Substitutions in a minibinder against an archaeal HTH hxlR-type domain-containing protein

The target was an HTH hxlR-type domain-containing protein from Archaea.

Target sequence: MRCPLCEIMNVISKKWALLIINAIGNTNSIRFGELKRVLIGINSKVLSDRLKDIEAVGIIRRKSFDEIPPHVEYSLTGNGKSFRKAMIPLMDWFYSHHKQNSKTPCDTAYQIEKWD

Starting binder sequence: SNPDELPPLYIAALEAAFLRGLARGMRKLAEAGQSIKYLEEIAKMFLRYMKELVKHMGDDPEVKEILREGMEEVLKQSDDPEIARLVEEVLAQ

Computed backbone of the complex, before any changes:
Amino acid sequence: MRCPLCEIMNVISKKWALLIINAIGNTNSIRFGELKRVLIGINSKVLSDRLKDIEAVGIIRRKSFDEIPPHVEYSLTGNGKSFRKAMIPLMDWFYSHHKQNSKTPCDTAYQIEKWD
Amino acid sequence: SNPDELPPLYIAALEAAFLRGLARGMRKLAEAGQSIKYLEEIAKMFLRYMKELVKHMGDDPEVKEILREGMEEVLKQSDDPEIARLVEEVLAQ
């Protein structure tokens, strides 16, 4: 029997995944380079791998544009919008707990600007 | 300790949030007079997954406390003896 929560948990437990989902949700759509710029410290391979995994569980969609050079944009699916809404209180908890218990802000990926 | 994963404390918080969601779903189904058995099966699968994952999350007592709190929410909604046994197995890791 497949475990649907286990599949989603495995994706969102990876570093950057929740921040990527949130960053995509802050816009109508966003390009790879824009995501990389907003997510300070992420490298291209990690971002690419996370985007593939997040897409595979149905949270984001990827749209290819036929132009030269070709480009790709990402946006939340309907399920992704619902998921992002549900994760905000948890992300607030992460930020509060990290700030309270961290001597250094080395884990800057989880510093949250004001969410919608 | 996996550099690609969130710190164990954050993973525990995510797992506890999923357990609270399952418990809330069970409560809503029970209040609507509907069976909770499907959610009980999902909870058992998730607890088995947690048991394997927790072997690699270290010995931080705060991690265990966060997991215990989440699992207690499920126990409030279900008297399935396998769920209770799996909760004990997760905590015994």

Every structure and effect reported here was predicted by computer rather than measured.

1. The first candidate combined Y10H and I42Q. In the starting design, the binder's Tyr10 in helix 1 lay against target Phe94 and hydrogen-bonded to His98, while its Ile42 in helix 2 rested on target Leu5. On a quick predictive pass, the pair seemed to hurt binding badly. The variant could not be placed reliably on the target, so there were no new contacts to show which substitution was responsible.

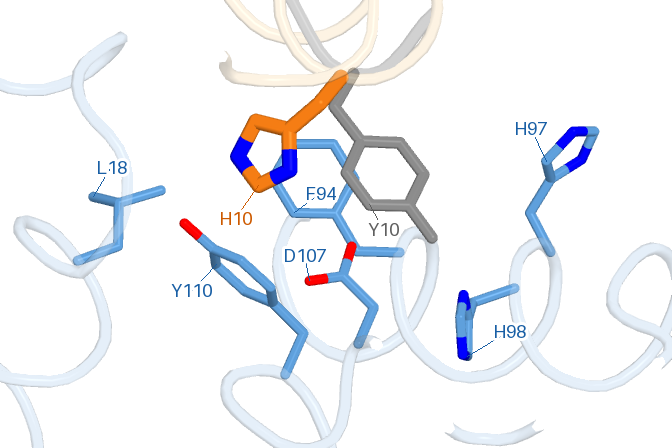
Y10H laid onto the earlier design's pose near target Phe94, His97 and His98, with the old side chain gray, the new one orange and target residues blue. Only one of the repeated predictions is pictured each time, with dashes for its possible hydrogen bonds; a bond that most other predictions lack is treated as absent in the text.

2. D4E and L6S changed the binder's N-terminal loop. Asp4 had hydrogen-bonded through its backbone to target Lys15 and Arg50, and Leu6 had paired its backbone with that of target Ser13 while leaning on Ser13 and Tyr110. The variant was predicted to bind far less tightly than the starting design. No dependable pose emerged. Backbone bonds can in principle survive a side-chain swap, so lost leucine packing or a change in loop shape may have been the cause.

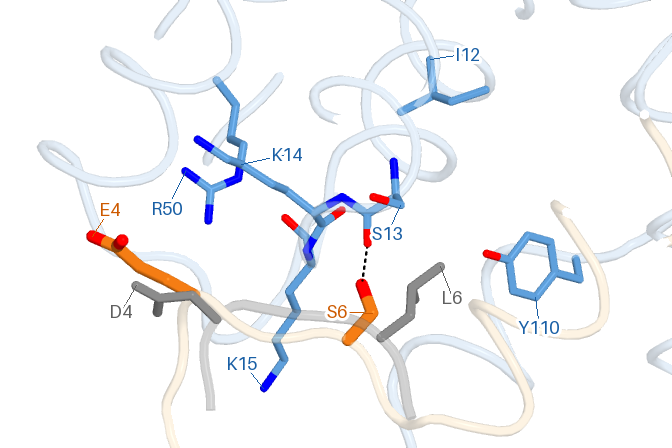
L6S and D4E with target Ser13, Lys14, Lys15, Arg50 and Tyr110.

3. The next candidate paired P7R in the binder's loop with E62Y in helix 3. Pro7 had made no lasting contact with the target, and Glu62 had only grazed target His97. Carrying both, the binder was expected to be much weaker than the starting design. Its placement was uncertain, and the old contacts did not explain the drop. One possibility is that proline, by restricting the backbone, had helped hold the neighboring loop residues in position.

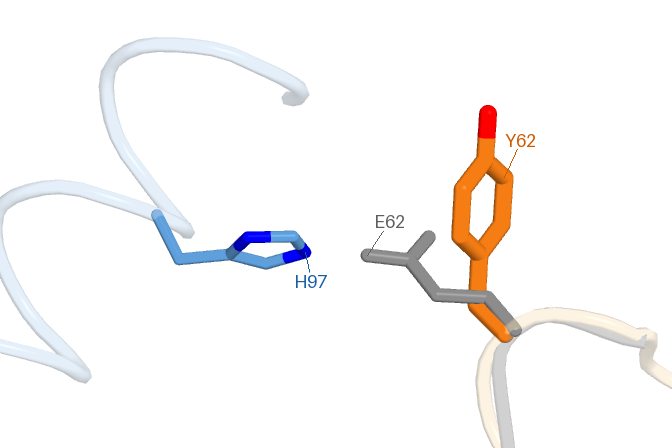
E62Y laid onto the earlier design's pose, beside target His97.

4. F18M and Y49M replaced two of the binder's aromatic residues. Phe18 in helix 1 had sat among target Leu5, Ile8, Met9 and Ile12, and Tyr49 in helix 2 had covered target Cys6 and Met9. The forecast for this pair on the target was a probable large impairment. The modelled complex was too uncertain to read. Methionine is hydrophobic but more flexible than a ring and may have fitted this target helix less well, though neither substitution was tested alone.

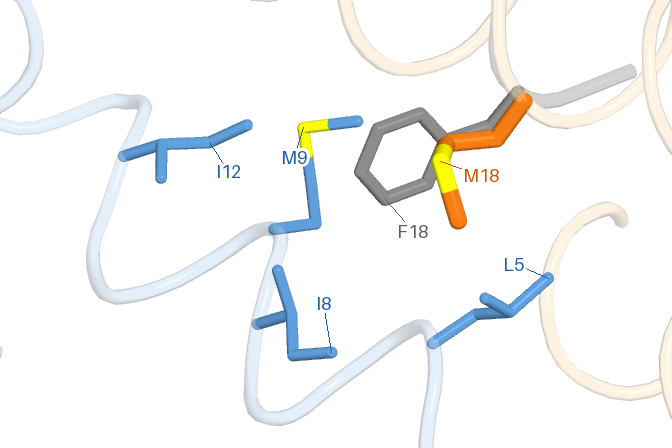
F18M laid onto the earlier design's pose, among target Leu5, Ile8, Met9 and Ile12.

5. E15M came together with I42Q. The binder's Glu15 in helix 1 had lain against target Met9, and its Ile42 against target Leu5. Predicted binding after these substitutions was greatly improved, and the candidate became the best design so far, with both carried forward. Met15 kept the contact with target Met9, while Gln42 only brushed target Pro4. A plausible reason is that methionine spared the cost of burying a carboxylate beside a nonpolar side chain. I42Q had also been in the first candidate, which hints at E15M as the source of the gain without isolating it.

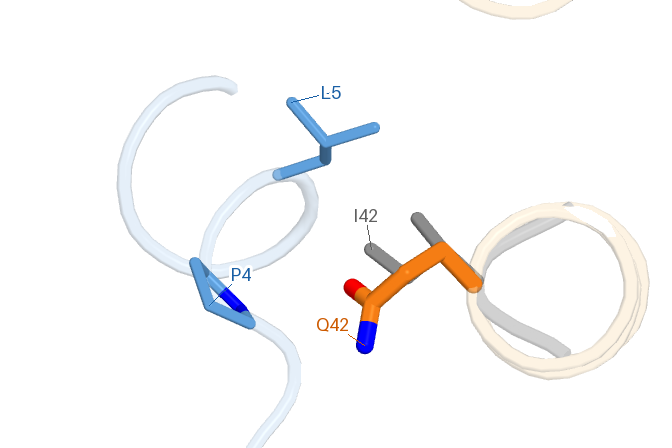
I42Q beside target Pro4 and Leu5.

6. On that new background, F18Y added a hydroxyl to the binder ring that lay among target Leu5, Ile8, Met9 and Ile12. At first look, the prediction was that it hurt binding severely. No trustworthy pose was available to inspect. Those target neighbors are all nonpolar, so the hydroxyl probably either lacked room or would have had to shed water without gaining a hydrogen-bond partner.

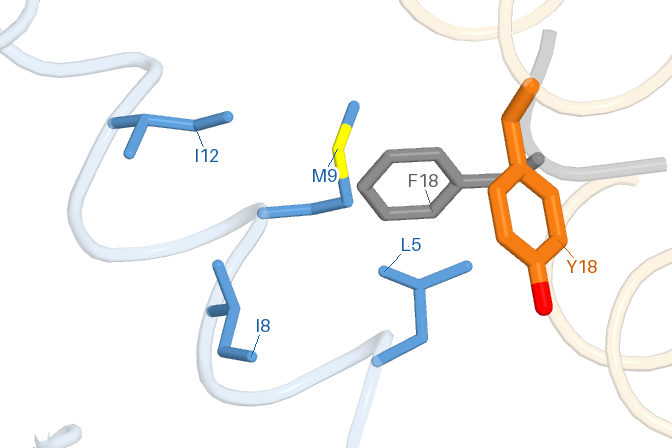
F18Y with target Leu5, Ile8, Met9 and Ile12.

7. This candidate combined L14I and Y49S. The binder's Leu14 in helix 1 had nestled among target Met9, Ile12, Leu90 and Phe94. Its Tyr49 by then touched target Cys6, Met9 and Asn10, with a hydrogen bond to the last. The modelled complex held together far less tightly than that of the best design so far, and its geometry was unresolved. Isoleucine branches closer to the backbone than leucine and may have fitted poorly, while serine has little of tyrosine's reach. Either could have contributed.

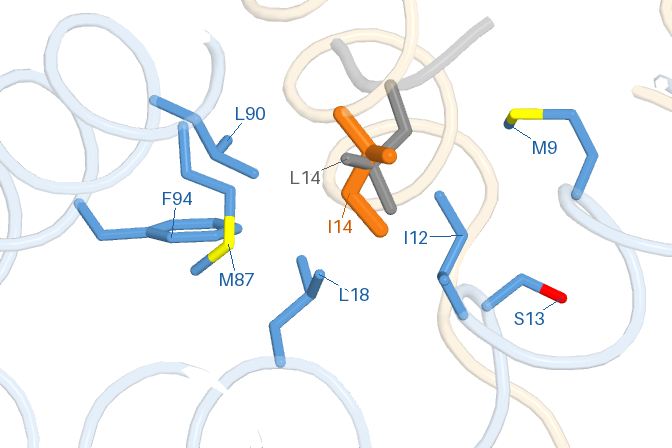
L14I among target Met9, Ile12, Leu90 and Phe94.

8. L53K altered a position in the binder's helix 2 where leucine had no consistent contact with the target. With it, the binder was predicted to be stronger, so L53K joined E15M and I42Q in the best design so far. Lys53 itself only skimmed target Ser13. Elsewhere, binder Tyr10 gained contact with target Trp93, binder Leu14 with target Leu18, and binder Phe46 with target Cys6. Packing was lost between binder Glu5 and target Lys14, and between binder Ile66 and target Trp93. Lysine may have suited the interface edge better and let the helices settle differently, but its own contact hardly explained the gain.

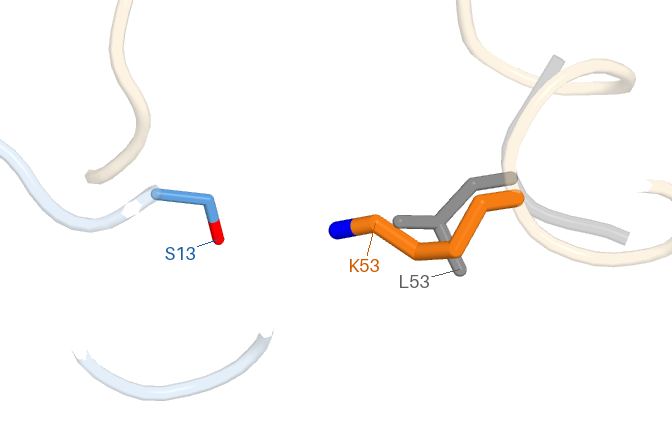
L53K beside target Ser13.

9. Y49S was then tried alone, removing the binder ring that had covered target Cys6, Met9 and Asn10 and hydrogen-bonded to Asn10. The computed verdict was a probable impairment. Ser49 reached only target Cys6, which suggests that the lost packing and hydrogen bond had been useful. The drop was smaller than when L14I accompanied it, although the arrival of L53K in between made that an imperfect comparison.

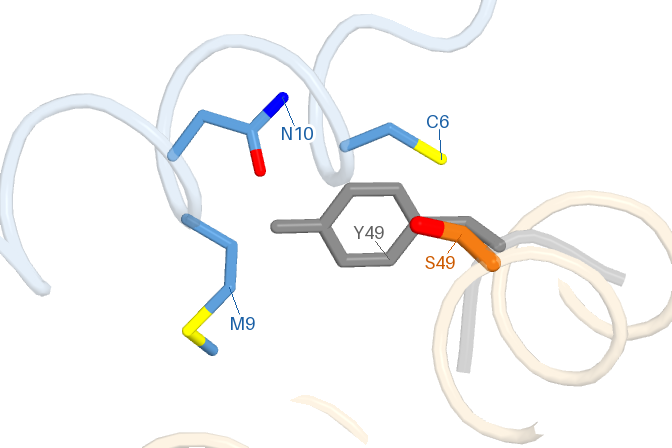
Y49S with target Cys6, Met9 and Asn10.

10. Y10L was paired with Q77E. The binder's Tyr10 had been resting on target Trp93, Phe94 and His97, while its Gln77 in helix 3 had no regular target partner. Predicted binding afterward was tentatively unchanged, and neither substitution was kept. Leu10 met target Met91 and Phe94, and Glu77 stayed unengaged. Binder Leu6 picked up target Leu18 and binder Ile66 regained target Trp93, but binder Leu14 lost target Leu18 and Phe94. These shifts may have roughly cancelled.

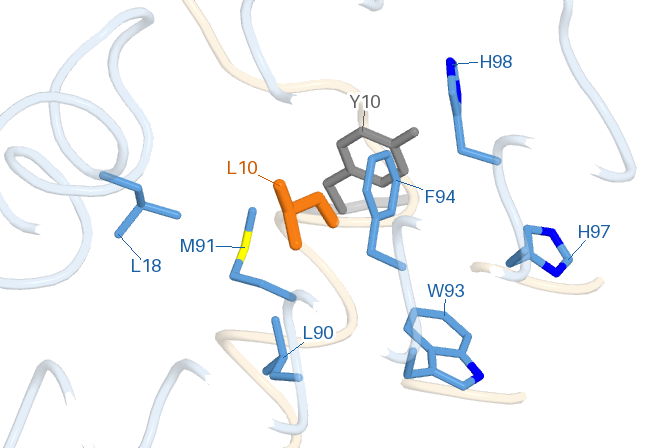
Y10L near target Met91, Trp93, Phe94 and His97.

11. F18A cut the binder's Phe18 back to a methyl group, taking its ring away from target Leu5, Ile8, Met9 and Ile12. On a quick reading of the prediction it seemed binding-neutral, and Phe18 stayed. Ala18 touched only target Leu5, so the contacts did not explain why so little changed. Set beside F18Y, the result suggests that this patch tolerated empty space better than an added polar group, with the caveat that F18Y was tested before L53K.

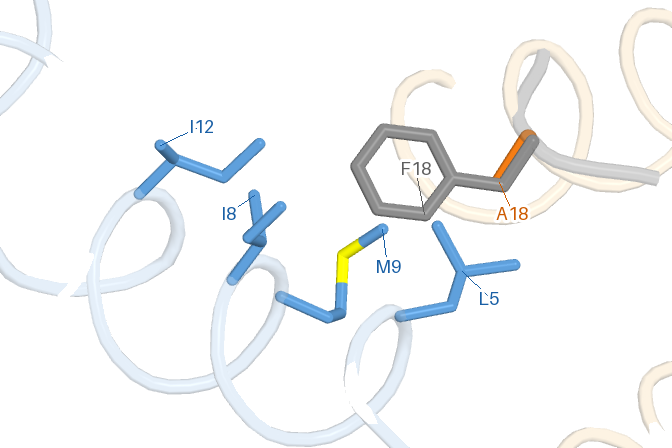
F18A with target Leu5, Ile8, Met9 and Ile12.

12. Y10E and A30K put two charges into the binder's helix 1. Tyr10 had contacted target Trp93, Phe94 and His97, whereas Ala30 had no persistent contact. The variant was computed to bind about as tightly as the best design so far, which stayed in place. Glu10 still lay against target Phe94, Lys30 found no steady partner, and binder Ala13 gained contact with target Phe94. Glutamate's methylene groups may have supplied what little packing position 10 needed.

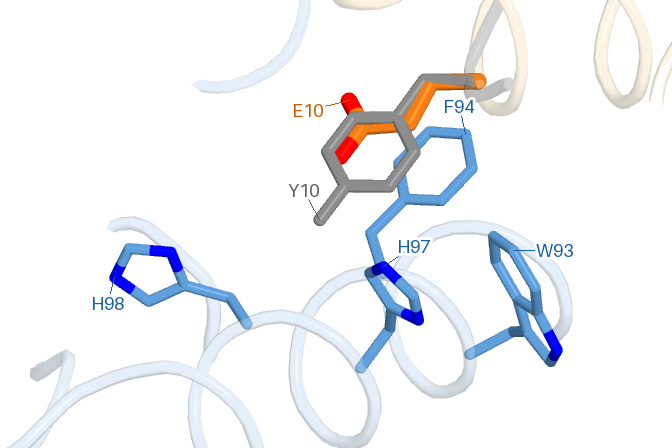
Y10E near target Trp93, Phe94, His97 and His98.

13. Y10N, on its own, put a small amide in place of the binder ring that touched target Trp93, Phe94 and His97. Carrying it, the binder was probably no different in predicted strength, and the substitution was not retained. Asn10 kept only target Phe94, while binder Ile66 again reached target Trp93. The ring thus appeared dispensable on this background, so the first candidate's collapse was poor evidence for a general need for tyrosine here.

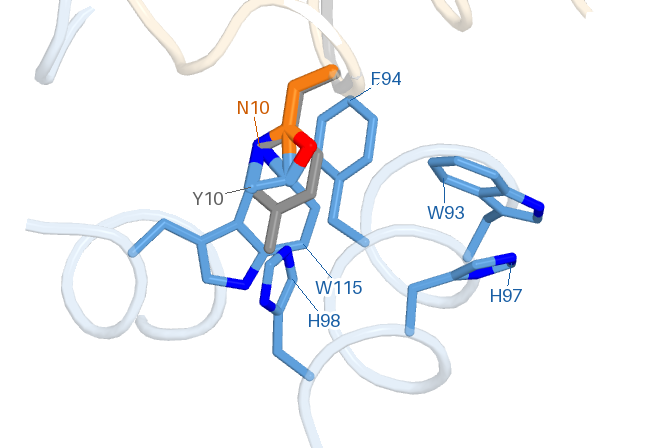
Y10N near target Trp93, Phe94, His97 and His98.

14. L9F and L14P both fell in the binder's helix 1. Leu9 had leaned on target Trp93, and Leu14 had been surrounded by target Met9, Ile12, Leu18, Leu90 and Phe94. On the target, the pair was modelled as a probable severe impairment. No credible bound arrangement resulted. Proline is the likelier culprit, since it lacks the backbone NH that a helix needs and also removes a well-buried leucine, but a contribution from L9F could not be excluded.

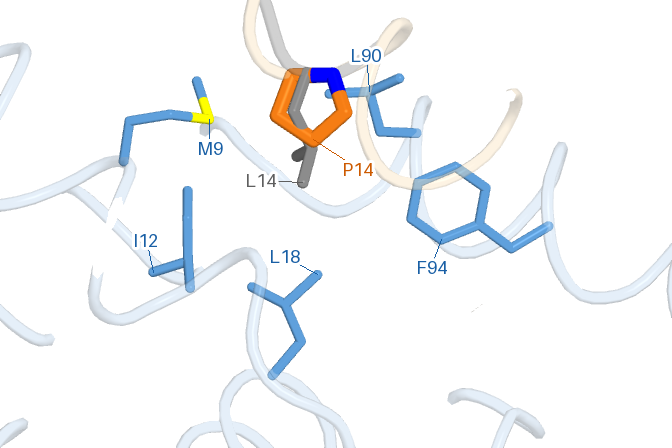
L14P laid onto the earlier design's pose, among target Met9, Ile12, Leu18, Leu90 and Phe94.

15. E41A shortened a glutamate in the binder's helix 2 that had rested against target Met1. Computed binding after the substitution appeared unchanged, so Glu41 remained. Ala41 had no stable target contact, and binder Ala13 gained one with target Phe94. Chain ends are often mobile, which may be why touching the target's first residue counted for little.

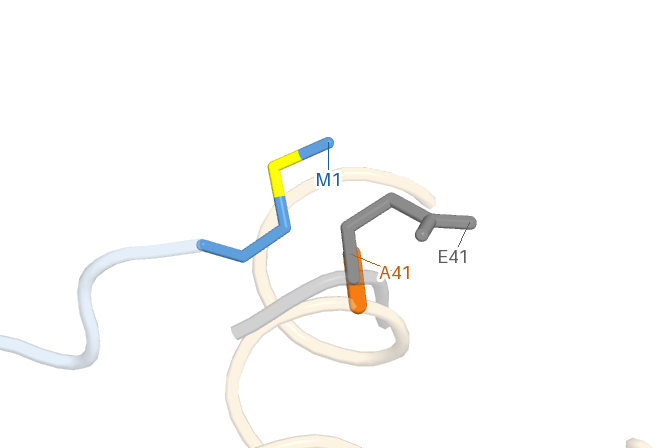
E41A beside target Met1.

16. E5L came with Y10V. Glu5 in the binder's loop had formed a salt bridge with target Lys14, and binder Tyr10 had lain across target Trp93, Phe94 and His97. A quick look at the prediction suggested no real effect on binding, and neither was adopted. Leu5 settled against target Ser13 and Lys14, while Val10 held on to target Phe94. Packing along the lysine's hydrocarbon stem may have made up for the salt bridge, or the bridge may have been worth little.

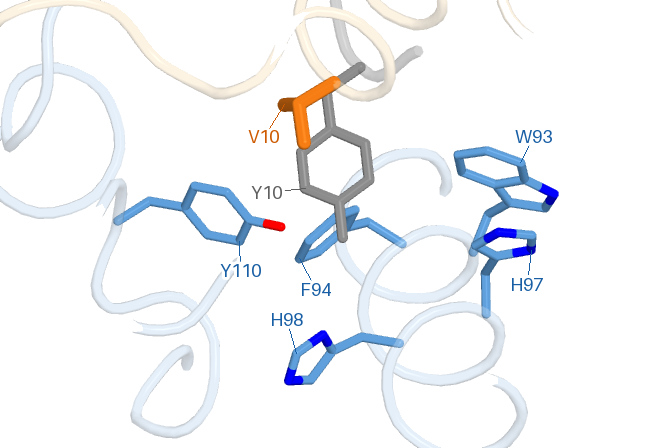
Y10V near target Trp93, Phe94, His97 and His98.

17. P3I replaced a proline in the binder's loop whose backbone had hydrogen-bonded to target Lys15. The resulting complex was expected to be about as tight as that of the best design so far, and Pro3 was kept. Ile3 made the same hydrogen bond. Because the interaction ran through the main chain, the identity of the side chain probably mattered little.

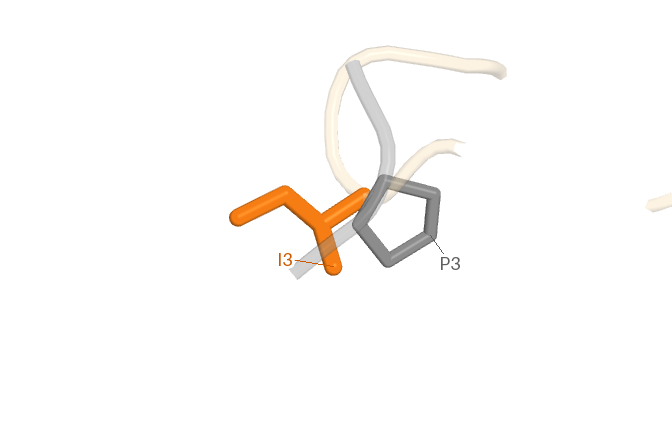
P3I, with no target residue close enough to be drawn.

18. A17F placed a large ring in the binder's helix 1, where alanine had only just reached target Leu90. With this substitution, the binder was predicted to be about as strong as before, and it was not carried forward. Phe17 lay against target Ala86, Met87 and Leu90. Binder Ile11, Ala13 and Phe18 gained contacts with target Met9, Phe94 and Phe83, respectively, while binder Phe46 lost target Cys6. The cost of accommodating the ring may have offset the added packing.

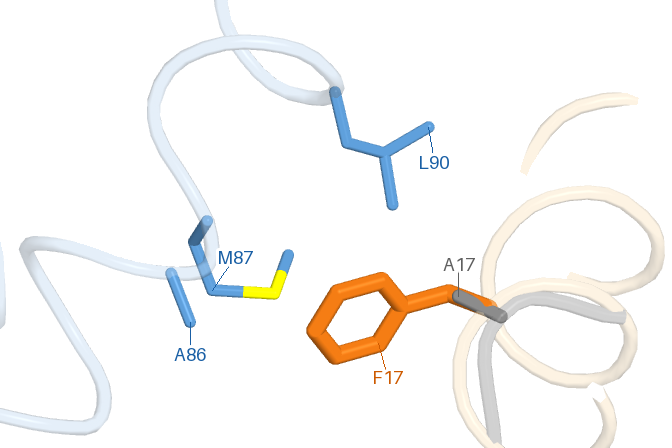
A17F with target Ala86, Met87 and Leu90.

The best design overall was candidate 8, which carried E15M, I42Q and L53K. It was predicted to bind far better than the starting design, and its interface was modelled with confidence.

Final binder sequence: SNPDELPPLYIAALMAAFLRGLARGMRKLAEAGQSIKYLEEQAKMFLRYMKEKVKHMGDDPEVKEILREGMEEVLKQSDDPEIARLVEEVLAQ

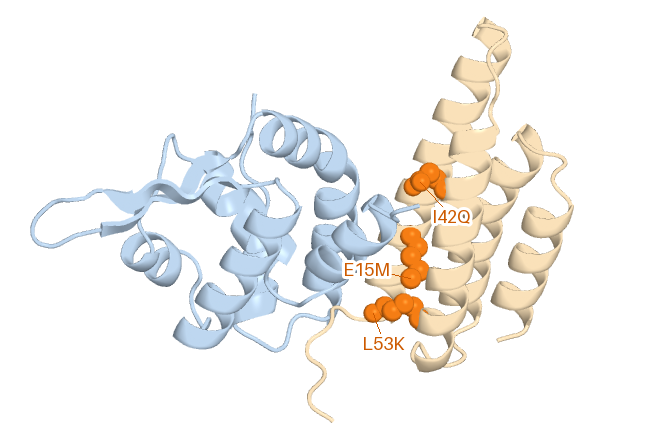
The whole final complex, with the target pale blue, the binder pale orange and the side chains that differ from the start shown as orange spheres.

Taken together, the predictions favored a binder that covered the target's Leu5, Cys6, Ile8, Met9 and Ile12 with hydrophobic side chains and extended toward its Leu90, Trp93 and Phe94. Binder Leu14 bridged those surfaces and looked worth preserving, although isoleucine and proline were each tried there only alongside another substitution. Binder position 49 favored tyrosine, with its broad packing and hydrogen bond to target Asn10, over serine. Position 18 accepted phenylalanine or alanine, while tyrosine was the residue to avoid. Methionine at 15 with glutamine at 42 was favored as a pair, and lysine was preferred to leucine at the peripheral position 53.

The binder's N-terminal loop held target Ser13 and Lys15 through backbone hydrogen bonds. The predictions favored leaving its Asp4, Leu6 and Pro7 alone, again on the evidence of paired substitutions. On the final background, binder positions 3, 5, 17, 30, 41 and 77 tolerated the changes tried, and position 10 accepted nonpolar, polar and charged side chains that still reached target Phe94. None of those changes improved predicted binding, even where they added contacts.